Q: The target is a NUMOD1 domain-containing DNA-binding protein from Bacillaceae.

Target sequence: MKYYVYAHKIKNTDIIFYIGSNWFGGNPNRAYETRNRPEKWHEVVGEHNGAFDVEIIGRYHNDRRAYESEMILMAYYQDKHNWCWCNGERKDEKLKAKIRGASISRQIMAIKGKKKIVFESVRYASQQLNIKRSTIQRYLKTGKIHSSGHSFKYMDTKR

Starting minibinder sequence: MKIEDIDVEKIIPSPKVIIKPATLATLIAIKLAKAEGSGLEIDPEVLEDIKANMKIAGLEVKEE

A: All structures and binding effects here are computed predictions, not experimental measurements.

Q: The first round is Ala22Lys, in the binder's second helix, where alanine only grazes the target's Glu55 and Ile57. How does it change binding?

A: It boosts predicted binding, and this variant becomes the current lead. Lys22 rests against both strand residues, probably because its longer chain spans a gap that alanine cannot.

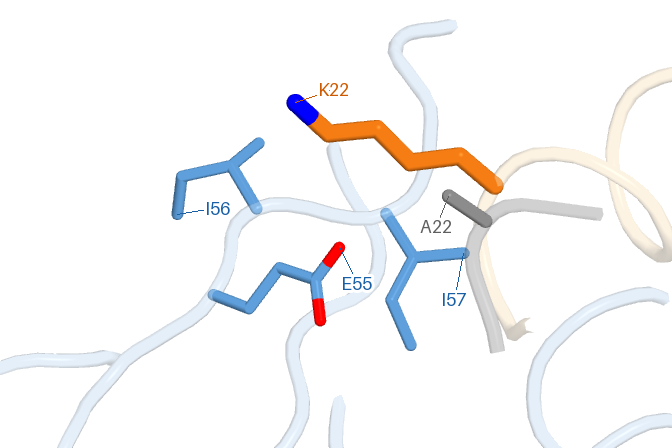
Ala22Lys beside target Glu55, Ile56 and Ile57, with the old side chain gray, the new one orange and target residues blue. Only one of the repeated predictions is pictured each time, with dashes for its possible hydrogen bonds; the text counts only contacts that most of the models share.

Q: Ala29, in the same helix, has no lasting target contact. What happens when the binder also carries Ala29Glu?

A: Binding is predicted to improve, so Glu29 joins Lys22 in the current lead. It lies against target Tyr60 and forms a salt bridge with Arg65. The binder shifts and its Lys20 loses a backbone hydrogen bond to target Tyr77, but the new contacts seem to outweigh that.

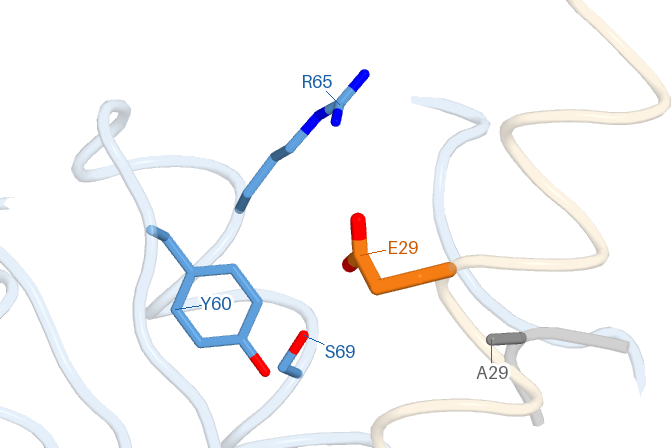
Ala29Glu with target Tyr60, Arg65 and Ser69.

Q: Leu24, also in the second helix, nestles against target Leu73, Tyr76 and Tyr77. Does Leu24Ser reduce affinity?

A: Yes, predicted affinity falls sharply, and the binder has no reliable placement. A small polar serine is probably a poor partner for this hydrophobic patch.

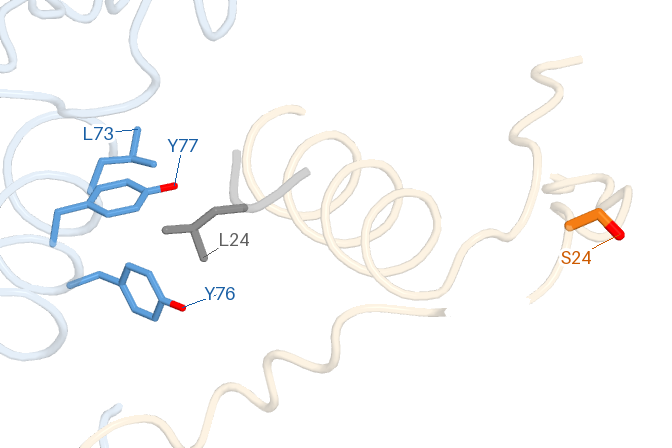
Leu24Ser overlaid on the earlier pose, with target Leu73, Tyr76 and Tyr77.

Q: Leu24Ala puts a small nonpolar group against those same three residues. Gain, loss or wash?

A: A large predicted loss, again with no dependable bound arrangement. Being nonpolar is apparently not enough: the side chain also has to reach the patch.

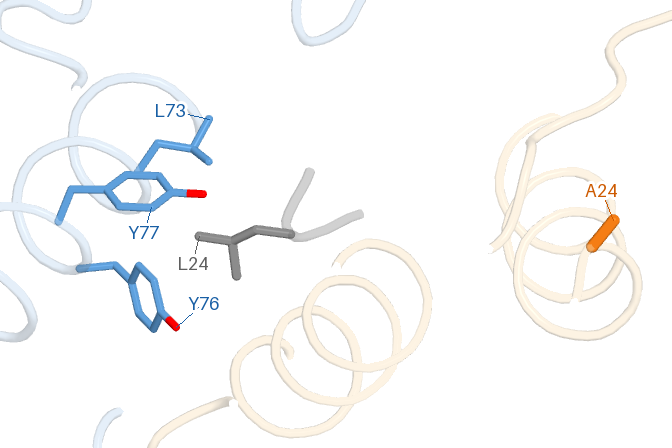
Leu24Ala overlaid on the earlier pose, with target Leu73, Tyr76 and Tyr77.

Q: In the binder's loop, Ile19 leans on target Tyr76 and makes backbone hydrogen bonds to Tyr76 and Tyr77. Any benefit from Ile19Pro?

A: None. It is a severe predicted liability, and the binder's position becomes uncertain. Proline lacks an amide hydrogen and restricts the backbone, which may spoil the loop's hydrogen-bonding geometry.

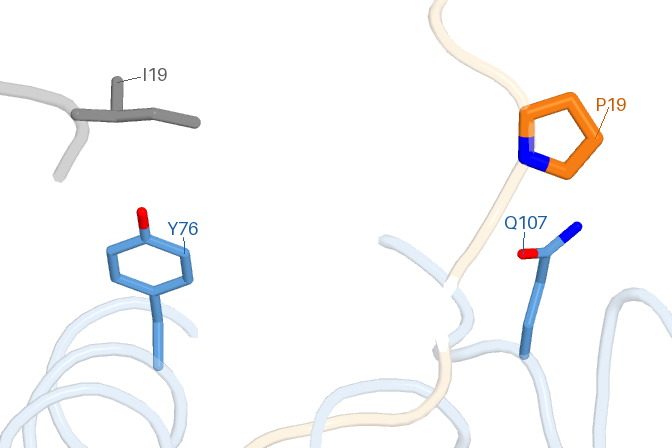
Ile19Pro overlaid on the earlier pose, with target Tyr76 and Gln107.

Q: Pro21, early in the second helix, contacts target Ile57 and Tyr77. Does Pro21Ile bind more tightly or more loosely than the current lead?

A: Far more loosely, by prediction, with no convincing docked position. Proline's compact ring may both fit this spot and set the start of the helix in a way that branched isoleucine cannot.

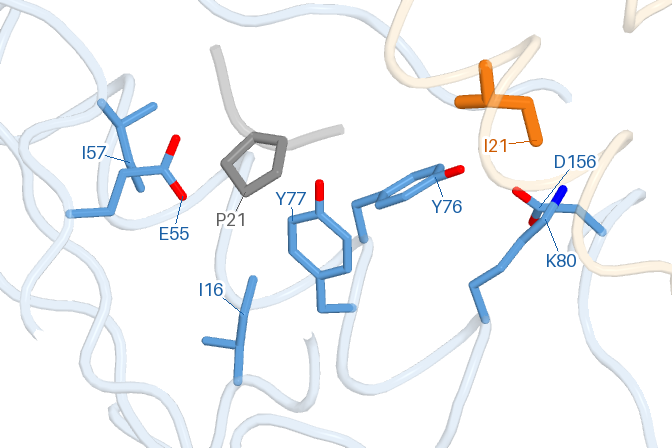
Pro21Ile overlaid on the earlier pose, with target residues including Ile16, Ile57 and Tyr77.

Q: The binder's loop residue Ile18 sits against target His81. How does Ile18Tyr change binding?

A: It erodes predicted binding. Tyr18 instead meets target Asp14, Tyr77 and Trp83, and the binder moves. Its Ile28 picks up target Leu73, but its Ile19 loses the backbone hydrogen bond to Tyr76. The larger ring may pull the loop out of line.

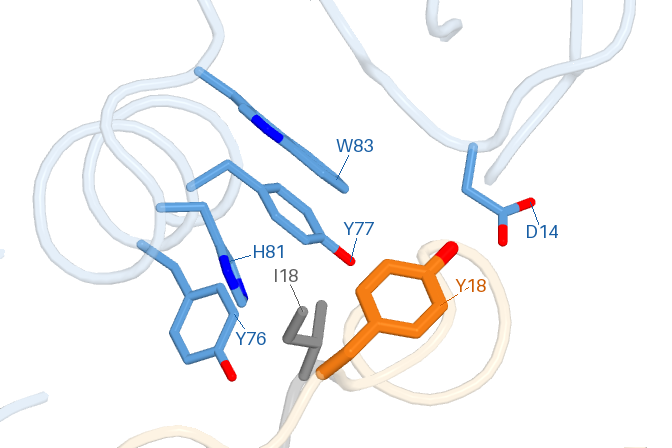
Ile18Tyr with target Asp14, Tyr76, Tyr77, His81 and Trp83.

Q: Ile28, in the second helix, touches target Ile72 and Ile104. What happens with Ile28Ala?

A: Binding is expected to deteriorate badly, and no trustworthy complex emerges. Alanine's methyl group probably leaves a gap where isoleucine meets those hydrophobic partners.

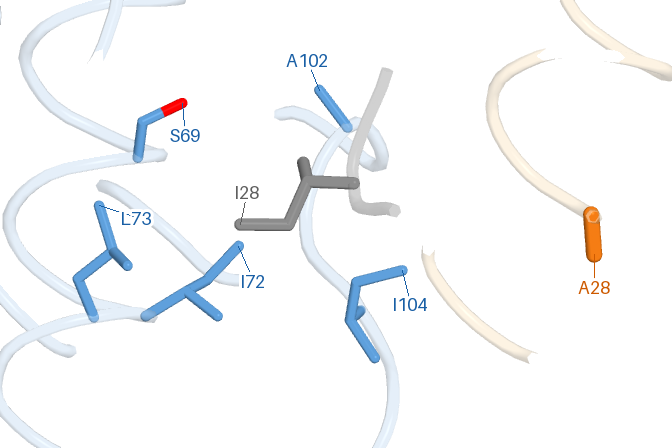
Ile28Ala overlaid on the earlier pose, with target residues including Ile72, Leu73 and Ile104.

Q: Ile12, in the binder's first helix, rests on target Tyr76. Does Ile12Arg reduce affinity?

A: Yes, computed affinity drops steeply, and the binding mode is unresolved. The likely cost is putting a long, charged side chain where a compact hydrophobic one covers the ring.

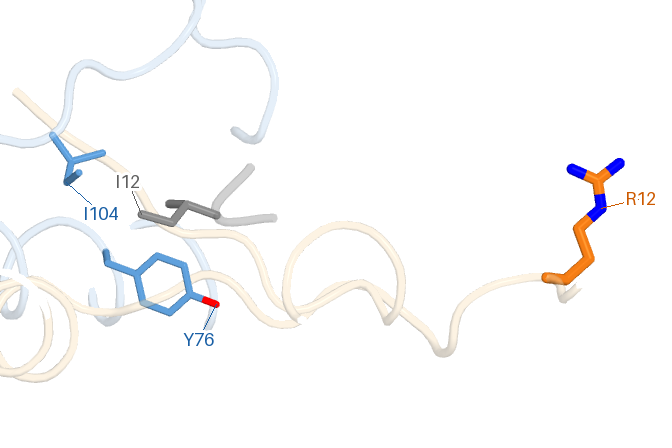
Ile12Arg overlaid on the earlier pose, with target Tyr76 and Ile104.

Q: The current lead's Lys22 lies along target Glu55 and Ile57. Is Lys22Met a gain, a loss or a wash?

A: A large predicted loss, without a reliable placement. Methionine has similar reach, so a positive charge near Glu55 may matter. That hardly explains the size of the drop, though, since the starting design docks with alanine here.

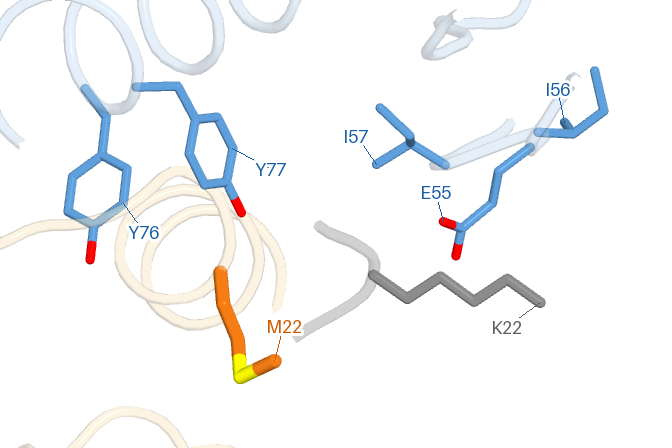
Lys22Met overlaid on the earlier pose, with target residues including Glu55, Ile56 and Ile57.

Q: Lys20, in the binder's loop, just brushes target Tyr77. Any benefit from Lys20Ser?

A: No, it is a major liability in the prediction. Ser20 makes a backbone hydrogen bond to Tyr77, so the contacts do not account for the loss.

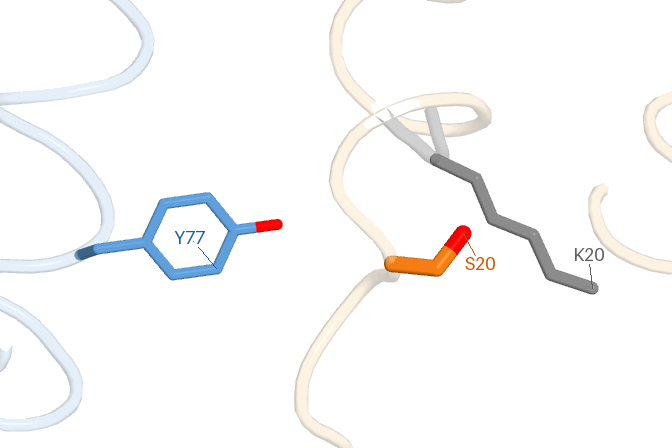
Lys20Ser with target Tyr77.

Q: Back at Ile19, which holds target Tyr76 and Tyr77, does Ile19Met make binding tighter or looser?

A: Looser, as modelled. Met19 keeps both backbone hydrogen bonds and still touches Tyr76, so no missing contact explains it. Isoleucine's branched side chain may steady the loop better than flexible methionine.

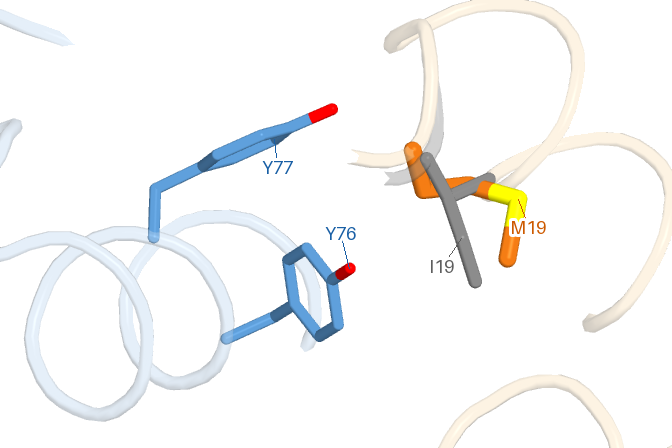
Ile19Met with target Tyr76 and Tyr77.

Q: Leu32, further along the second helix, lies against target Arg65. How does Leu32Pro change binding?

A: It greatly weakens predicted binding and leaves the docking in doubt. Proline within a helix breaks the backbone hydrogen-bond pattern, and here it probably distorts the stretch carrying the binder's Ile28 and Glu29.

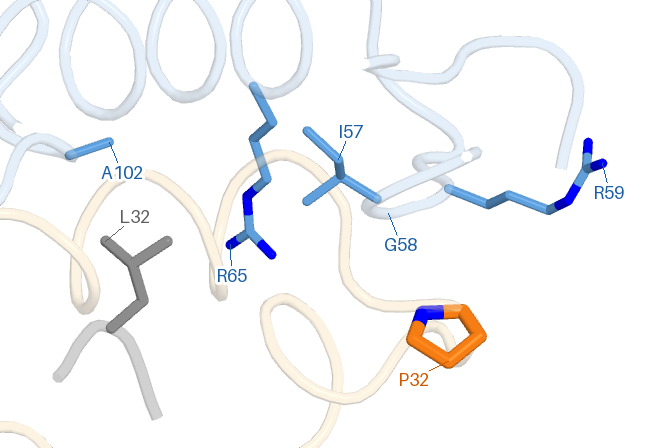
Leu32Pro overlaid on the earlier pose, with target residues including Arg59, Arg65 and Ala102.

Q: What happens when Leu24Phe replaces the leucine that contacts target Leu73, Tyr76 and Tyr77?

A: Predicted binding deteriorates, though less than with serine or alanine. Phe24 keeps Leu73 and Tyr76 but trades Tyr77 for Ile72, and the binder's Glu29 comes away from target Tyr60. The ring seems to offer suitable chemistry in an awkward shape.

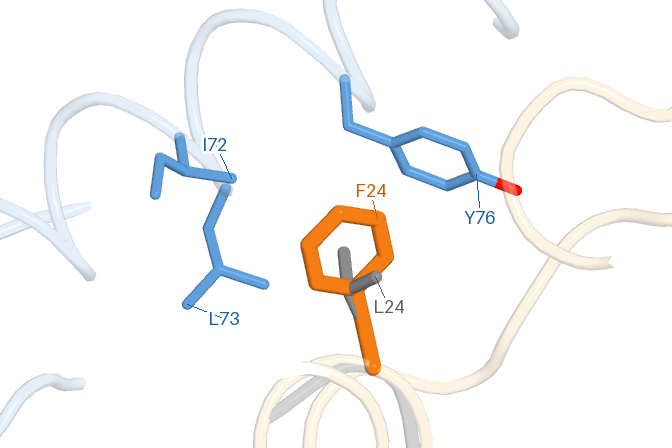
Leu24Phe with target Ile72, Leu73 and Tyr76, the earlier binder overlaid on the new pose.

Q: Does Ile28Asn, at the position facing target Ile72 and Ile104, reduce affinity?

A: Yes, the predicted reduction is large, with no well-defined complex. Asparagine is nearer to isoleucine in size than alanine is, but it is polar. Together, the two mutations suggest that this position needs hydrophobic bulk.

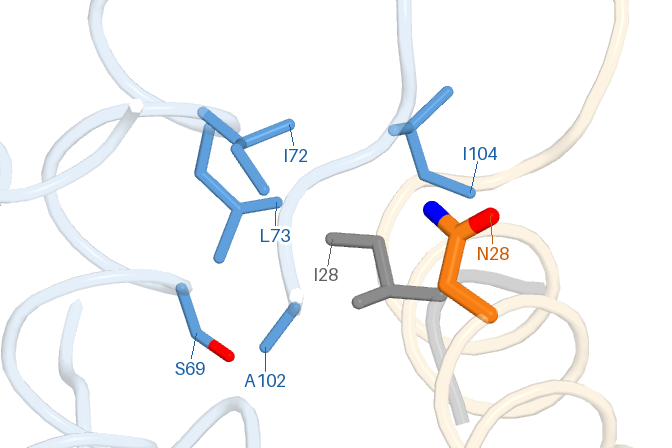
Ile28Asn overlaid on the earlier pose, with target residues including Ile72, Leu73 and Ile104.

Q: Ser14, in the binder's loop, makes a backbone hydrogen bond to target Lys80. Ser14Gln: gain, loss or wash?

A: A predicted wash, so the current lead keeps serine. Gln14 makes the same bond, presumably because a backbone interaction depends little on this side chain.

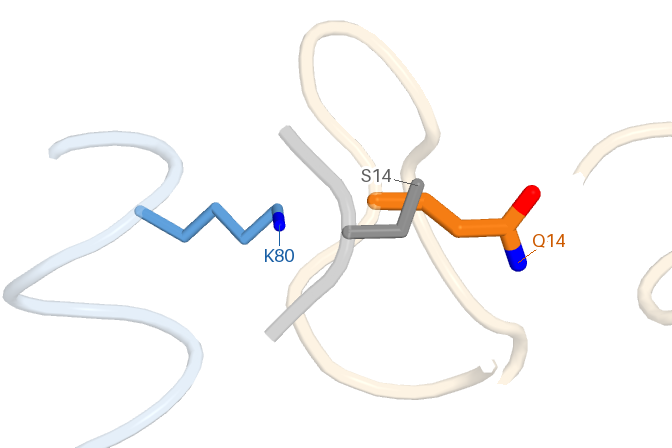
Ser14Gln with target Lys80.

Q: This round returns to Lys20 and its glancing contact with target Tyr77. Any benefit from Lys20Tyr?

A: None, and predicted binding is much poorer. The binder shifts, while Tyr20 still only skims Tyr77. Both replacements remove a positive charge, which might matter, but the contacts give no clear reason.

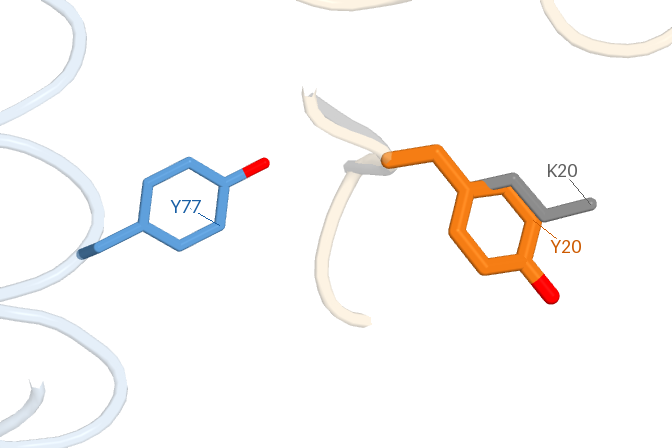
Lys20Tyr with target Tyr77, the earlier binder overlaid on the new pose.

Q: Leu27, in the second helix, makes only faint contact with target Ile104. Does Leu27Gly bind more tightly or more loosely than the current lead?

A: Much more loosely, by prediction, and the binder cannot be placed with confidence. With so little direct contact to lose, the likelier cause is that flexible glycine destabilizes the helix or the binder's own packing.

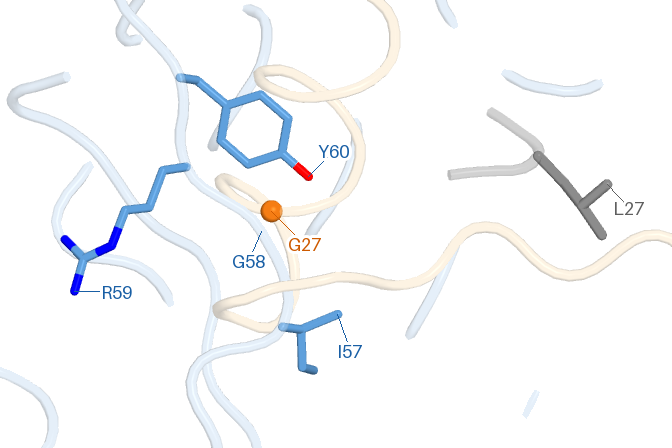
Leu27Gly overlaid on the earlier pose, with target Ile57, Gly58, Arg59 and Tyr60.

Q: How does Leu32His, replacing the leucine beside target Arg65, change binding?

A: It boosts predicted binding, and the variant becomes the current lead. His32 stays against Arg65 and adds a hydrogen bond to target Glu68. A polar ring probably suits this charged area better than leucine and, unlike proline, can sit within the helix.

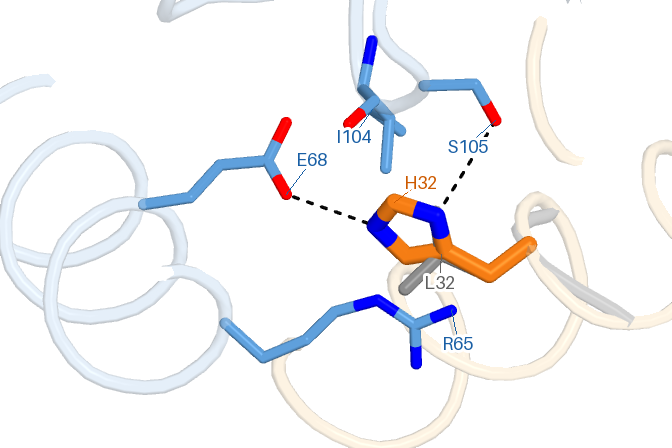
Leu32His with target Arg65, Glu68, Ile104 and Ser105, the earlier binder overlaid on the new pose.

Q: Which design ranks best overall?

A: Ala22Lys/Ala29Glu/Leu32His. Its predicted binding is far better than the starting design's, and its interface is modelled with confidence.

Its sequence: MKIEDIDVEKIIPSPKVIIKPKTLATLIEIKHAKAEGSGLEIDPEVLEDIKANMKIAGLEVKEE

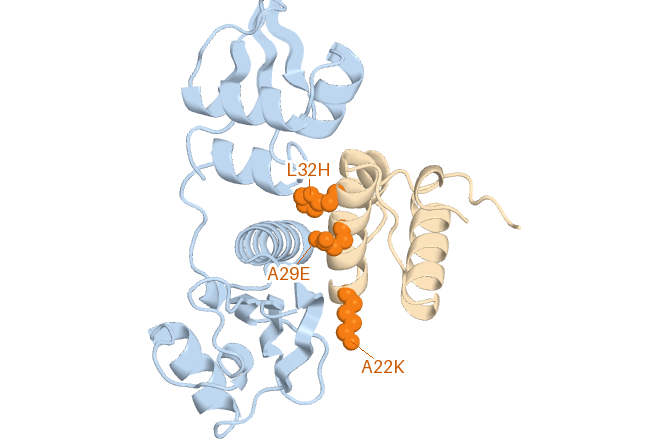
The whole Ala22Lys/Ala29Glu/Leu32His complex, with the target pale blue, the binder pale orange and the changed side chains as orange spheres.

Q: What does this target want from a binder?

A: The predictions favor a hydrophobic center with closely fitting side chains: binder Leu24 against target Leu73, Tyr76 and Tyr77, Ile28 against Ile72, Ile12 against Tyr76, and Pro21 against Ile57 and Tyr77.

Beside it, they favor a binder loop that offers backbone hydrogen bonds, from Ser14 and Val17 to target Lys80 and from Ile19 to Tyr76 and Tyr77. Isoleucine is preferred at 19 and at 18, next to target His81, while position 14 accepts serine or glutamine.

Around that center, they favor polar side chains matched to the target's charges: binder Lys22 by Glu55, Glu29 paired with Arg65, and His32 bonded to Glu68.

They disfavor small or polar residues at binder positions 24 and 28, the larger rings tried at 18 and 24, arginine at 12, isoleucine at 21, methionine at 19 or 22, and proline at 19 or 32. They also favor keeping the binder's Lys20 and Leu27, even though both hardly touch the target.